# Editing a Nanobody Against a Helical Site on a Spirochaetota Transcriptional Regulator

The target is a transcriptional regulator from an unclassified member of the Spirochaetota; the sequence shown may be only one domain of it. The binder is a nanobody, a single antibody domain that contacts its target mainly through three loops, CDR1 to CDR3.

Target sequence: MKKVEAVIRPSSLQRIKTELSSLGIHGITVLEAGGYARQRGHKELYKGKEYDAELIPKLMIMLVTKDDMVGKIVEKISEVCYSGEIGDGKIFISPIEDVYRIRTKENGEQAL

Starting nanobody: QVQLQESGGGLVQPGGSLRLSCAASGSKVSESMVGWYRQAPGKQREPVAISFNEETTKYAEPVKGRFTISRDNAQNKVYLQMNSLKPEDTAVYYCWLKDLTRLKDSWGQGTQVTVSS

In silico complex, binder last:
Amino acid sequence: MKKVEAVIRPSSLQRIKTELSSLGIHGITVLEAGGYARQRGHKELYKGKEYDAELIPKLMIMLVTKDDMVGKIVEKISEVCYSGEIGDGKIFISPIEDVYRIRTKENGEQAL
Amino acid sequence: QVQLQESGGGLVQPGGSLRLSCAASGSKVSESMVGWYRQAPGKQREPVAISFNEETTKYAEPVKGRFTISRDNAQNKVYLQMNSLKPEDTAVYYCWLKDLTRLKDSWGQGTQVTVSS
Repeated sequence: MKKVEAVIRPSSLQRIKTELSSLGIHGITVLEAGGYARQRGHKELYKGKEYDAELIPKLMIMLVTKDDMVGKIVEKISEVCYSGEIGDGKIFISPIEDVYRIRTKENGEQAL
Repeated sequence: QVQLQESGGGLVQPGGSLRLSCAASGSKVSESMVGWYRQAPGKQREPVAISFNEETTKYAEPVKGRFTISRDNAQNKVYLQMNSLKPEDTAVYYCWLKDLTRLKDSWGQGTQVTVSS
């Protein structure tokens, strides 16, 4: 089992939900986040000075899935989020030892 | 294992055409994202065309309408058709493949494309 976490533009969320649902993936957690990165052409002026320090709104989506689904998920998130510009996001993939569904006490892949 | 071999580069006049080919082994093109990158002297390697799957392809703005990426899953090859070539297209072109079953990137050795009168 793998955990997939993706930092994305908020505008990408609805398409990602749609594409992941078509793969049979329905258990997605979404967290609000702020991203700090070098921001070409997106600068604020205050008293004639450039300010580059503000956090940009981002979402982190998180899901756990079977190993054989990770490639399809990476493909779909990449397809939706790619523009070639700064801010396309990142996908983090990590192993997960186990999952427990609190309500049913199921564990492992049954709990997905 | 995964090996990518480009071919089809060369010298061509402005307005001419070339077709680059990339033969893949050790990974299936049908189970991969594939693409072409290029690097001009003194510049960073940049994406030219990316095929996410059989349905979705993205092109860098300078090449839209002139370049076409395609796949041949049966022969396990990737192509780049380059039309209306300009001197600005002069670069080493690299085949790229991300095997989605292994989440591993592979690069070819590159093929030189030179557009000059």

Residues are numbered sequentially along each chain, not by an antibody numbering scheme.

## The site and the starting contacts

The starting nanobody sat against a helical stretch of the target, touching Gly71, Val74, Glu75, Ser78 and Glu79, and reached Tyr82 in the loop beyond. The surface is mixed: acidic at the two glutamates, small and polar at Ser78, greasy at Val74, aromatic at Tyr82.

From CDR1, binder Met33 lay against Ser78. In CDR2, Ile50 and Lys58 contacted Tyr82, Phe52 covered Ser78, Glu79 and Tyr82, Asn53 hydrogen-bonded to Glu75 and Glu79, and Thr56 both touched and hydrogen-bonded to Glu79. In CDR3, Leu100 met Gly71 and Glu75, while Leu103 met Val74.

Every structure and every outcome below was computed, not measured, so talk of better or worse binding is always a prediction. Each round edited the reference, meaning the best design so far, and an edit was carried forward only if it scored above that reference.

## Round 1: F52Y, T56Y and L100F

Three contact residues changed together. Phe52 covered Ser78, Glu79 and Tyr82; Thr56 hydrogen-bonded to Glu79; Leu100 touched Gly71 and Glu75. The edits put aromatic rings at all three positions.

The variant scored far below the reference, which stayed as it was. The model gave no dependable placement for the new side chains. Added bulk, especially at position 56, may have been hard to fit, but the round cannot say which edit did the harm.

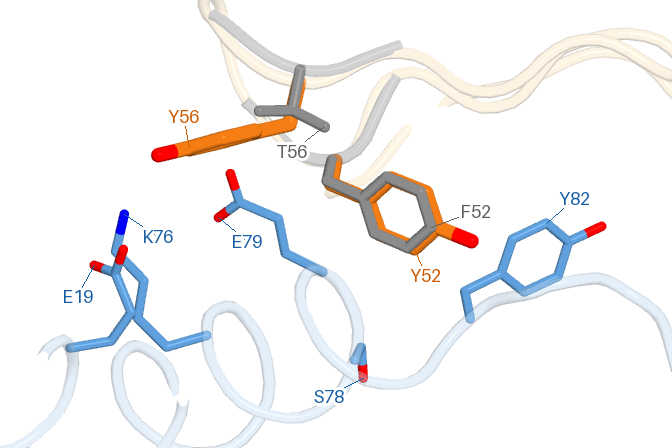
F52Y and T56Y laid onto the earlier design's pose, near target Glu19, Lys76, Ser78, Glu79 and Tyr82; old side chains are gray, new ones orange and target residues blue. Here and below, any dashes link polar atoms that lie close in one sampled model; only those that persist from model to model count as bonds in the text.

## Round 2: F52W, T56I and L100K

The same three positions were edited again: a larger aromatic at 52, a greasy branched side chain in place of Thr56, and a positive charge in place of Leu100, beside target Glu75.

Predicted affinity decreased sharply, and the reference was kept. Again the new contacts could not be read with confidence. Isoleucine cannot hydrogen-bond to Glu79 through its side chain as threonine did, which may have contributed; the three effects remain tangled.

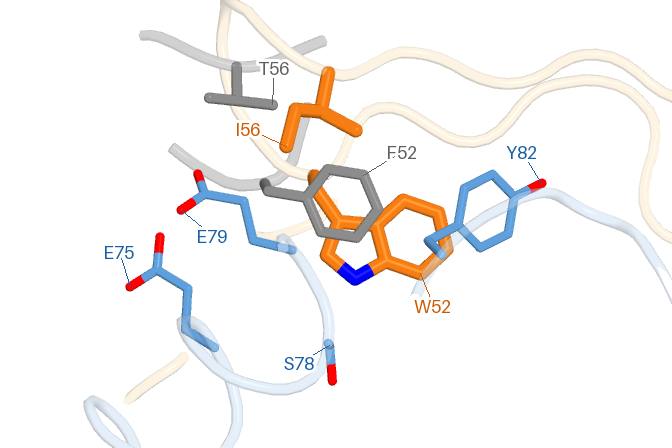
F52W and T56I beside target Glu75, Ser78, Glu79 and Tyr82.

## Round 3: T57S

Thr57 in CDR2 had no steady contact with the target. The edit kept its hydroxyl group and removed one methyl group.

This variant scored above the reference and became the new one, so Ser57 was carried forward. Ser57 made no steady target contact either, so the contacts do not explain the gain.

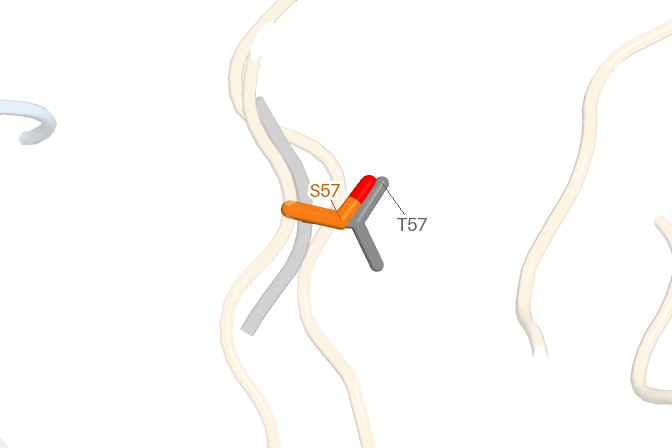
T57S in CDR2, with no target residue close enough to be drawn.

## Round 4: F52M

Here Phe52 was edited alone. Its ring lay over Ser78, Glu79 and Tyr82, and methionine offered a flexible, greasy side chain without a ring.

The score landed far below the reference, and Phe52 stayed. No reliable set of contacts emerged for Met52. Since both side chains are hydrophobic, the loss of the aromatic ring is a plausible reason.

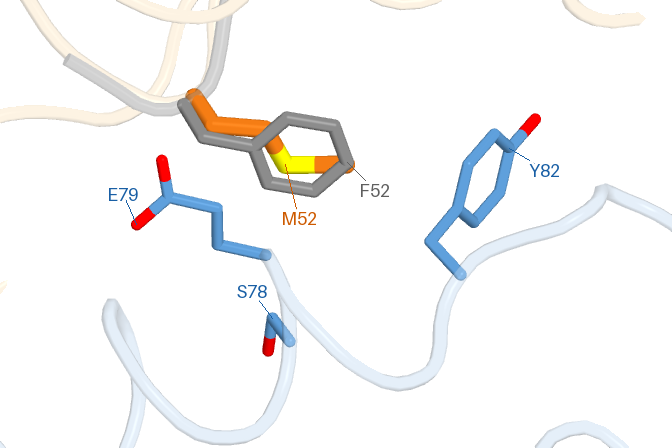
F52M beside target Ser78, Glu79 and Tyr82.

## Round 5: T56R

Thr56 touched Glu79 and hydrogen-bonded to it. Arginine is much longer and positively charged, the opposite charge to Glu79.

Predicted affinity decreased by a large margin, leaving the reference unchanged. Arg56 still lay against Glu79, but the hydrogen bond was no longer seen, and the new charge came close to target Arg15. Repulsion between the two positive charges probably offset any attraction to the glutamate.

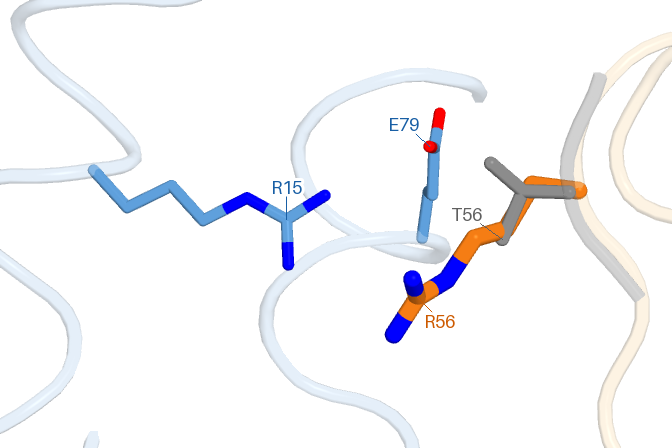
T56R between target Arg15 and Glu79.

## Round 6: I50F, F52N and N53R

Three CDR2 neighbors changed. Ile50 touched Tyr82; Phe52 spanned Ser78, Glu79 and Tyr82; Asn53 hydrogen-bonded to Glu75 and Glu79 and also lay against Glu75. The edits brought a ring to 50, a small polar group to 52 and a positive charge to 53.

The result was far worse than the reference, which was retained. The modelled contacts were too uncertain to interpret. Replacing the large hydrophobic Phe52 with polar asparagine may have cost contact, though the round does not separate the three edits.

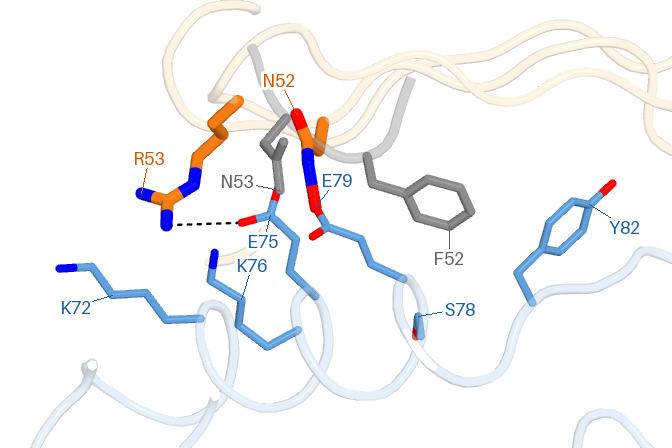
F52N and N53R near target Lys72, Glu75, Lys76, Ser78, Glu79 and Tyr82.

## Round 7: K58V

In the reference, the Lys58 side chain hydrogen-bonded to the backbone of Glu79 and Tyr82 and also lay against Tyr82. Valine is shorter, uncharged and nonpolar.

The variant scored below the reference, a clear drop but not among the largest, and Lys58 was kept. Val58 still touched Tyr82 but made no hydrogen bonds. Their loss is the likely reason, as valine's side chain has no group to form them.

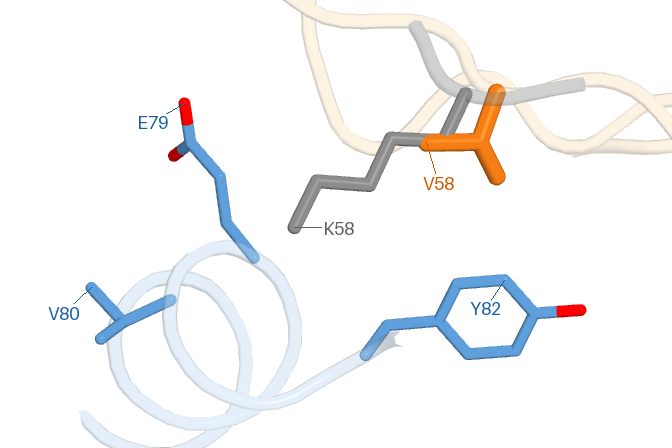
K58V beside target Glu79, Val80 and Tyr82.

## Round 8: E54P, T56K and K98F

Only one of these residues, Thr56, had a steady contact, its touch and hydrogen bond to Glu79. Glu54 in CDR2 and Lys98 in CDR3 had none. The edits introduced a rigid proline, a positive charge and an aromatic ring.

Predicted affinity fell a long way, and none of the edits was carried forward. The new side chains had no trustworthy placement. A long, charged Lys56 may have suited the spot poorly, as Arg56 did, but the other two edits could also be to blame.

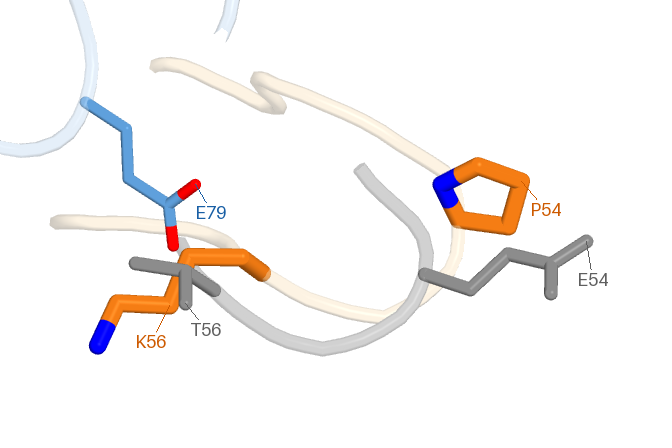
E54P and T56K near target Glu79.

## Round 9: M33P, T56P and L100Y

This round reached all three loops. Met33 lay against Ser78, Thr56 hydrogen-bonded to Glu79, and Leu100 touched Gly71 and Glu75. Two prolines and a tyrosine took their places.

It scored far below the reference, which did not change. The contacts could not be assigned with confidence. Proline's side chain cannot form the hydrogen bond that Thr56 had made, one possible cost among several.

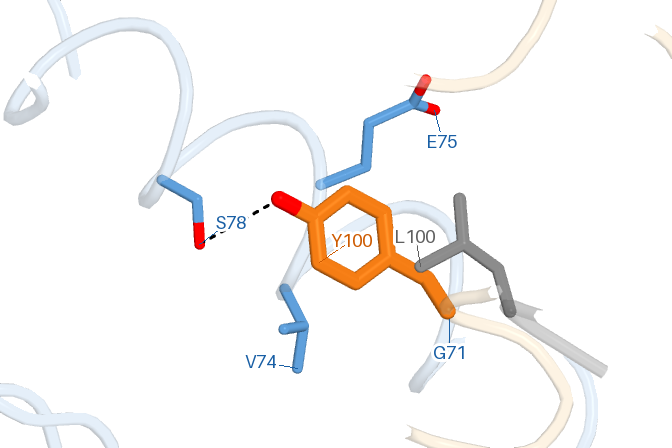
L100Y beside target Gly71, Val74, Glu75 and Ser78.

## Round 10: I50L, F52L and T56V

These edits were modest in size. Ile50 touched Tyr82, Phe52 covered Ser78, Glu79 and Tyr82, and Thr56 hydrogen-bonded to Glu79. Leucine replaced the first two, and valine, close to threonine in size but nonpolar, replaced the third.

Even so, predicted affinity decreased greatly and the reference stood. No clear contacts could be assigned to the new residues. Losing the ring at 52 and the polar group at 56 could each have mattered; this round alone cannot divide the blame.

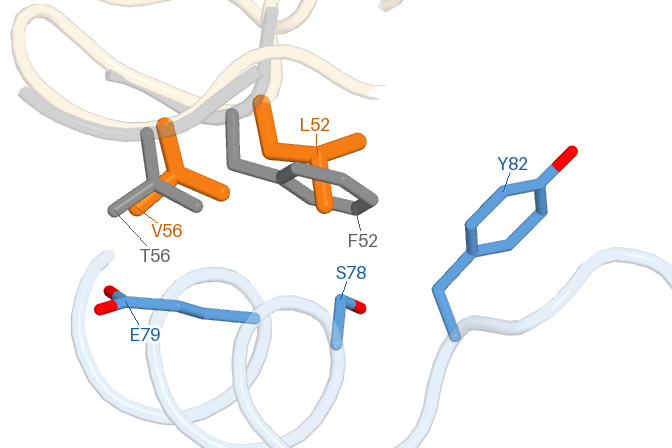
F52L and T56V near target Ser78, Glu79 and Tyr82.

## Round 11: M33Y

Met33 in CDR1 touched Ser78. Tyrosine replaced its flexible, greasy chain with a larger, rigid ring bearing a hydroxyl group.

The variant scored far below the reference, so Met33 remained. Tyr33 had no dependable modelled position. Its size and stiffness may have been hard to accommodate against the helix.

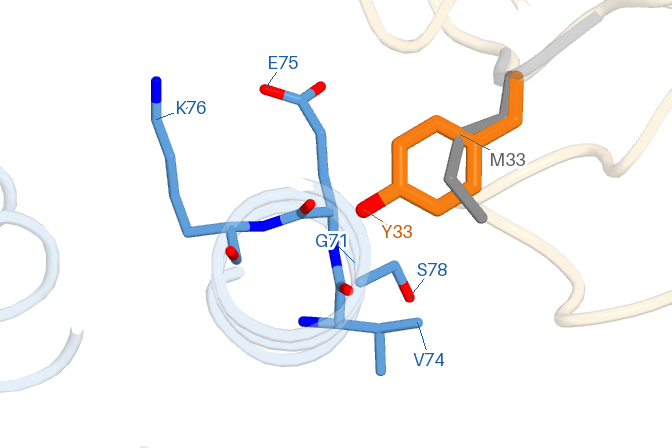
M33Y laid onto the earlier design's pose, near target Gly71, Val74, Glu75, Lys76 and Ser78.

## Round 12: T56M, K58V and L103Q

Thr56 hydrogen-bonded to Glu79, Lys58 to the backbone of Glu79 and Tyr82, and Leu103 lay against Val74. The edits made the first two positions nonpolar and the third polar.

Predicted affinity dropped far below that of the reference, which was kept. The model left the new contacts unresolved. K58V had already scored lower by itself, though less severely; removing polar groups at both 56 and 58 may have deepened the loss, and the share due to L103Q is unknown.

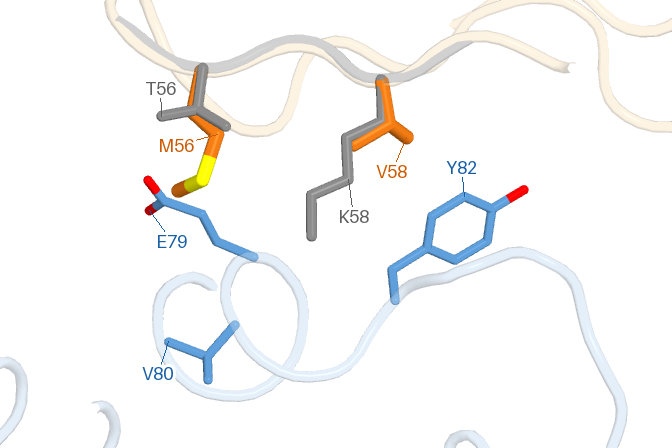
T56M and K58V laid onto the earlier design's pose, beside target Glu79, Val80 and Tyr82.

## Round 13: F52L

Leucine at 52 was now tested without companions. Phe52 still covered Ser78, Glu79 and Tyr82, and leucine is hydrophobic but smaller and not aromatic.

The score was again far below the reference, and Phe52 stayed. Leu52 had no confident placement. As with methionine, a greasy side chain without a ring was apparently not enough, and this edit alone could account for much of the loss in Round 10.

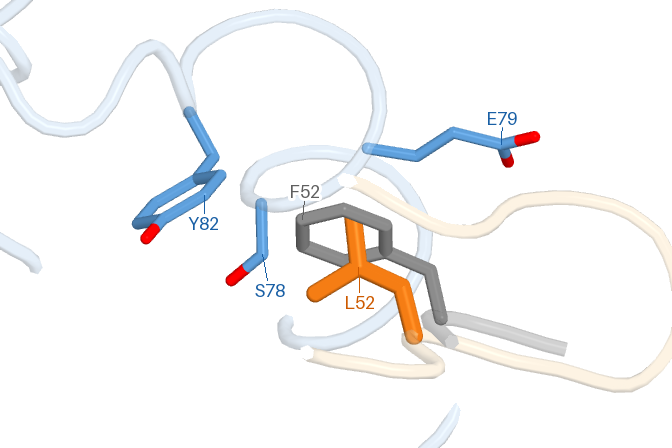
F52L beside target Ser78, Glu79 and Tyr82.

## Round 14: K104R

Lys104 in CDR3 had no steady contact with the target. Arginine preserved its positive charge.

The variant scored level with the reference, so Lys104 was retained. Arg104 made no steady contact either, which fits a conservative edit at a position away from the interface.

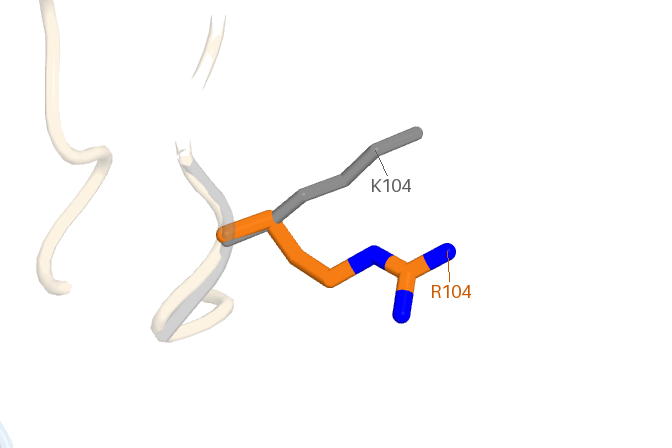
K104R in CDR3, with no target residue close enough to be drawn.

## Round 15: I50L

Ile50 touched Tyr82. Leucine has the same number of carbons, branched differently.

Predicted affinity was essentially unchanged, and Ile50 stayed in the reference. Leu50 kept the contact with Tyr82, probably because the two side chains are so alike in size and greasiness. I50L is therefore an unlikely main cause of the Round 10 loss.

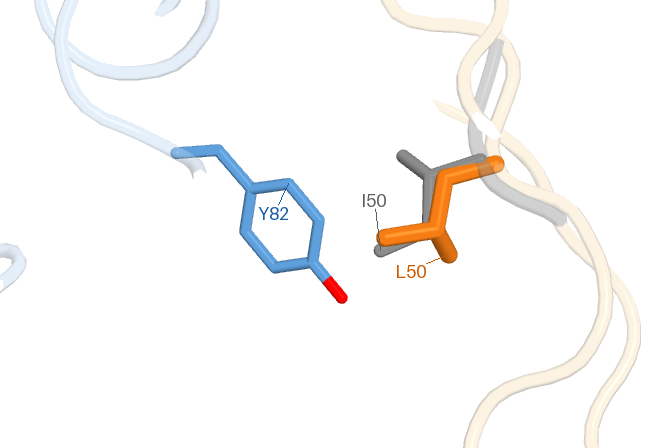
I50L beside target Tyr82.

## Round 16: K98N, L100H and D105N

Three CDR3 positions changed. Leu100 touched Gly71 and Glu75, while Lys98 and Asp105 had no steady contact. Histidine brought a polar ring to position 100, and asparagine removed a charge at each of the other two.

This variant scored above the reference and replaced it, with all three edits carried forward. His100 touched Gly71, Lys72 and Glu75 and hydrogen-bonded to Glu75, while the unedited Met33 shifted its contact from Ser78 to Glu75. The new hydrogen bond may have helped, but Asn98 and Asn105, which made no steady contacts, cannot be ruled out as contributors.

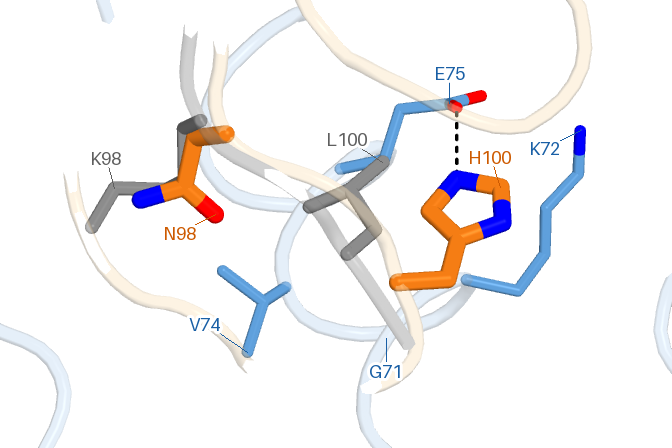
K98N and L100H near target Gly71, Lys72, Val74 and Glu75.

## The best design

The reference after Round 16 was the best design overall. It carried T57S, K98N, L100H and D105N, and scored far above the starting nanobody. Its modelled interface was held with only moderate confidence.

Final nanobody: QVQLQESGGGLVQPGGSLRLSCAASGSKVSESMVGWYRQAPGKQREPVAISFNEETSKYAEPVKGRFTISRDNAQNKVYLQMNSLKPEDTAVYYCWLNDHTRLKNSWGQGTQVTVSS

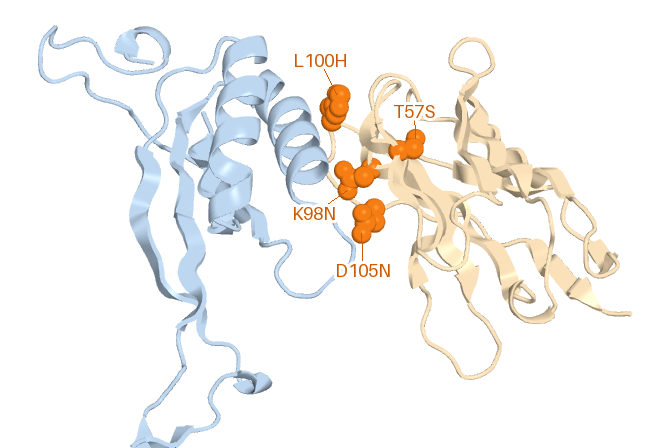
The whole final complex, with the target pale blue, the binder pale orange and the side chains that differ from the start shown as orange spheres.

## What this target wants from a binder

The predictions favor a CDR2 that combines one large aromatic with well-placed polar groups. Position 52 is the clearest case: phenylalanine covers Ser78, Glu79 and Tyr82, and leucine or methionine alone brought large predicted losses. Tyrosine, tryptophan and asparagine also failed there, but only in company, so their own effects stay open.

Position 56 favors threonine, small and able to hydrogen-bond to Glu79. Arginine alone did badly, a warning against assuming that a positive charge near a glutamate must help, particularly with Arg15 nearby. The other replacements at 56 failed only in combinations. Position 58 favors lysine, which reaches the backbone of Glu79 and Tyr82, and position 50 accepts either isoleucine or leucine against Tyr82. Asn53, bonded to both Glu75 and Glu79, looks worth keeping, though its only replacement was tested alongside other edits.

In CDR1, flexible Met33 is favored over bulky tyrosine. In CDR3, a polar ring that can hydrogen-bond to Glu75 looks promising at 100, with credit shared among three edits, while greasy Leu103 suits the patch around Val70, Gly71 and Val74, though it was never tested alone. Finally, positions without steady contacts still deserve attention: T57S improved the prediction for no visible reason, while K104R changed nothing.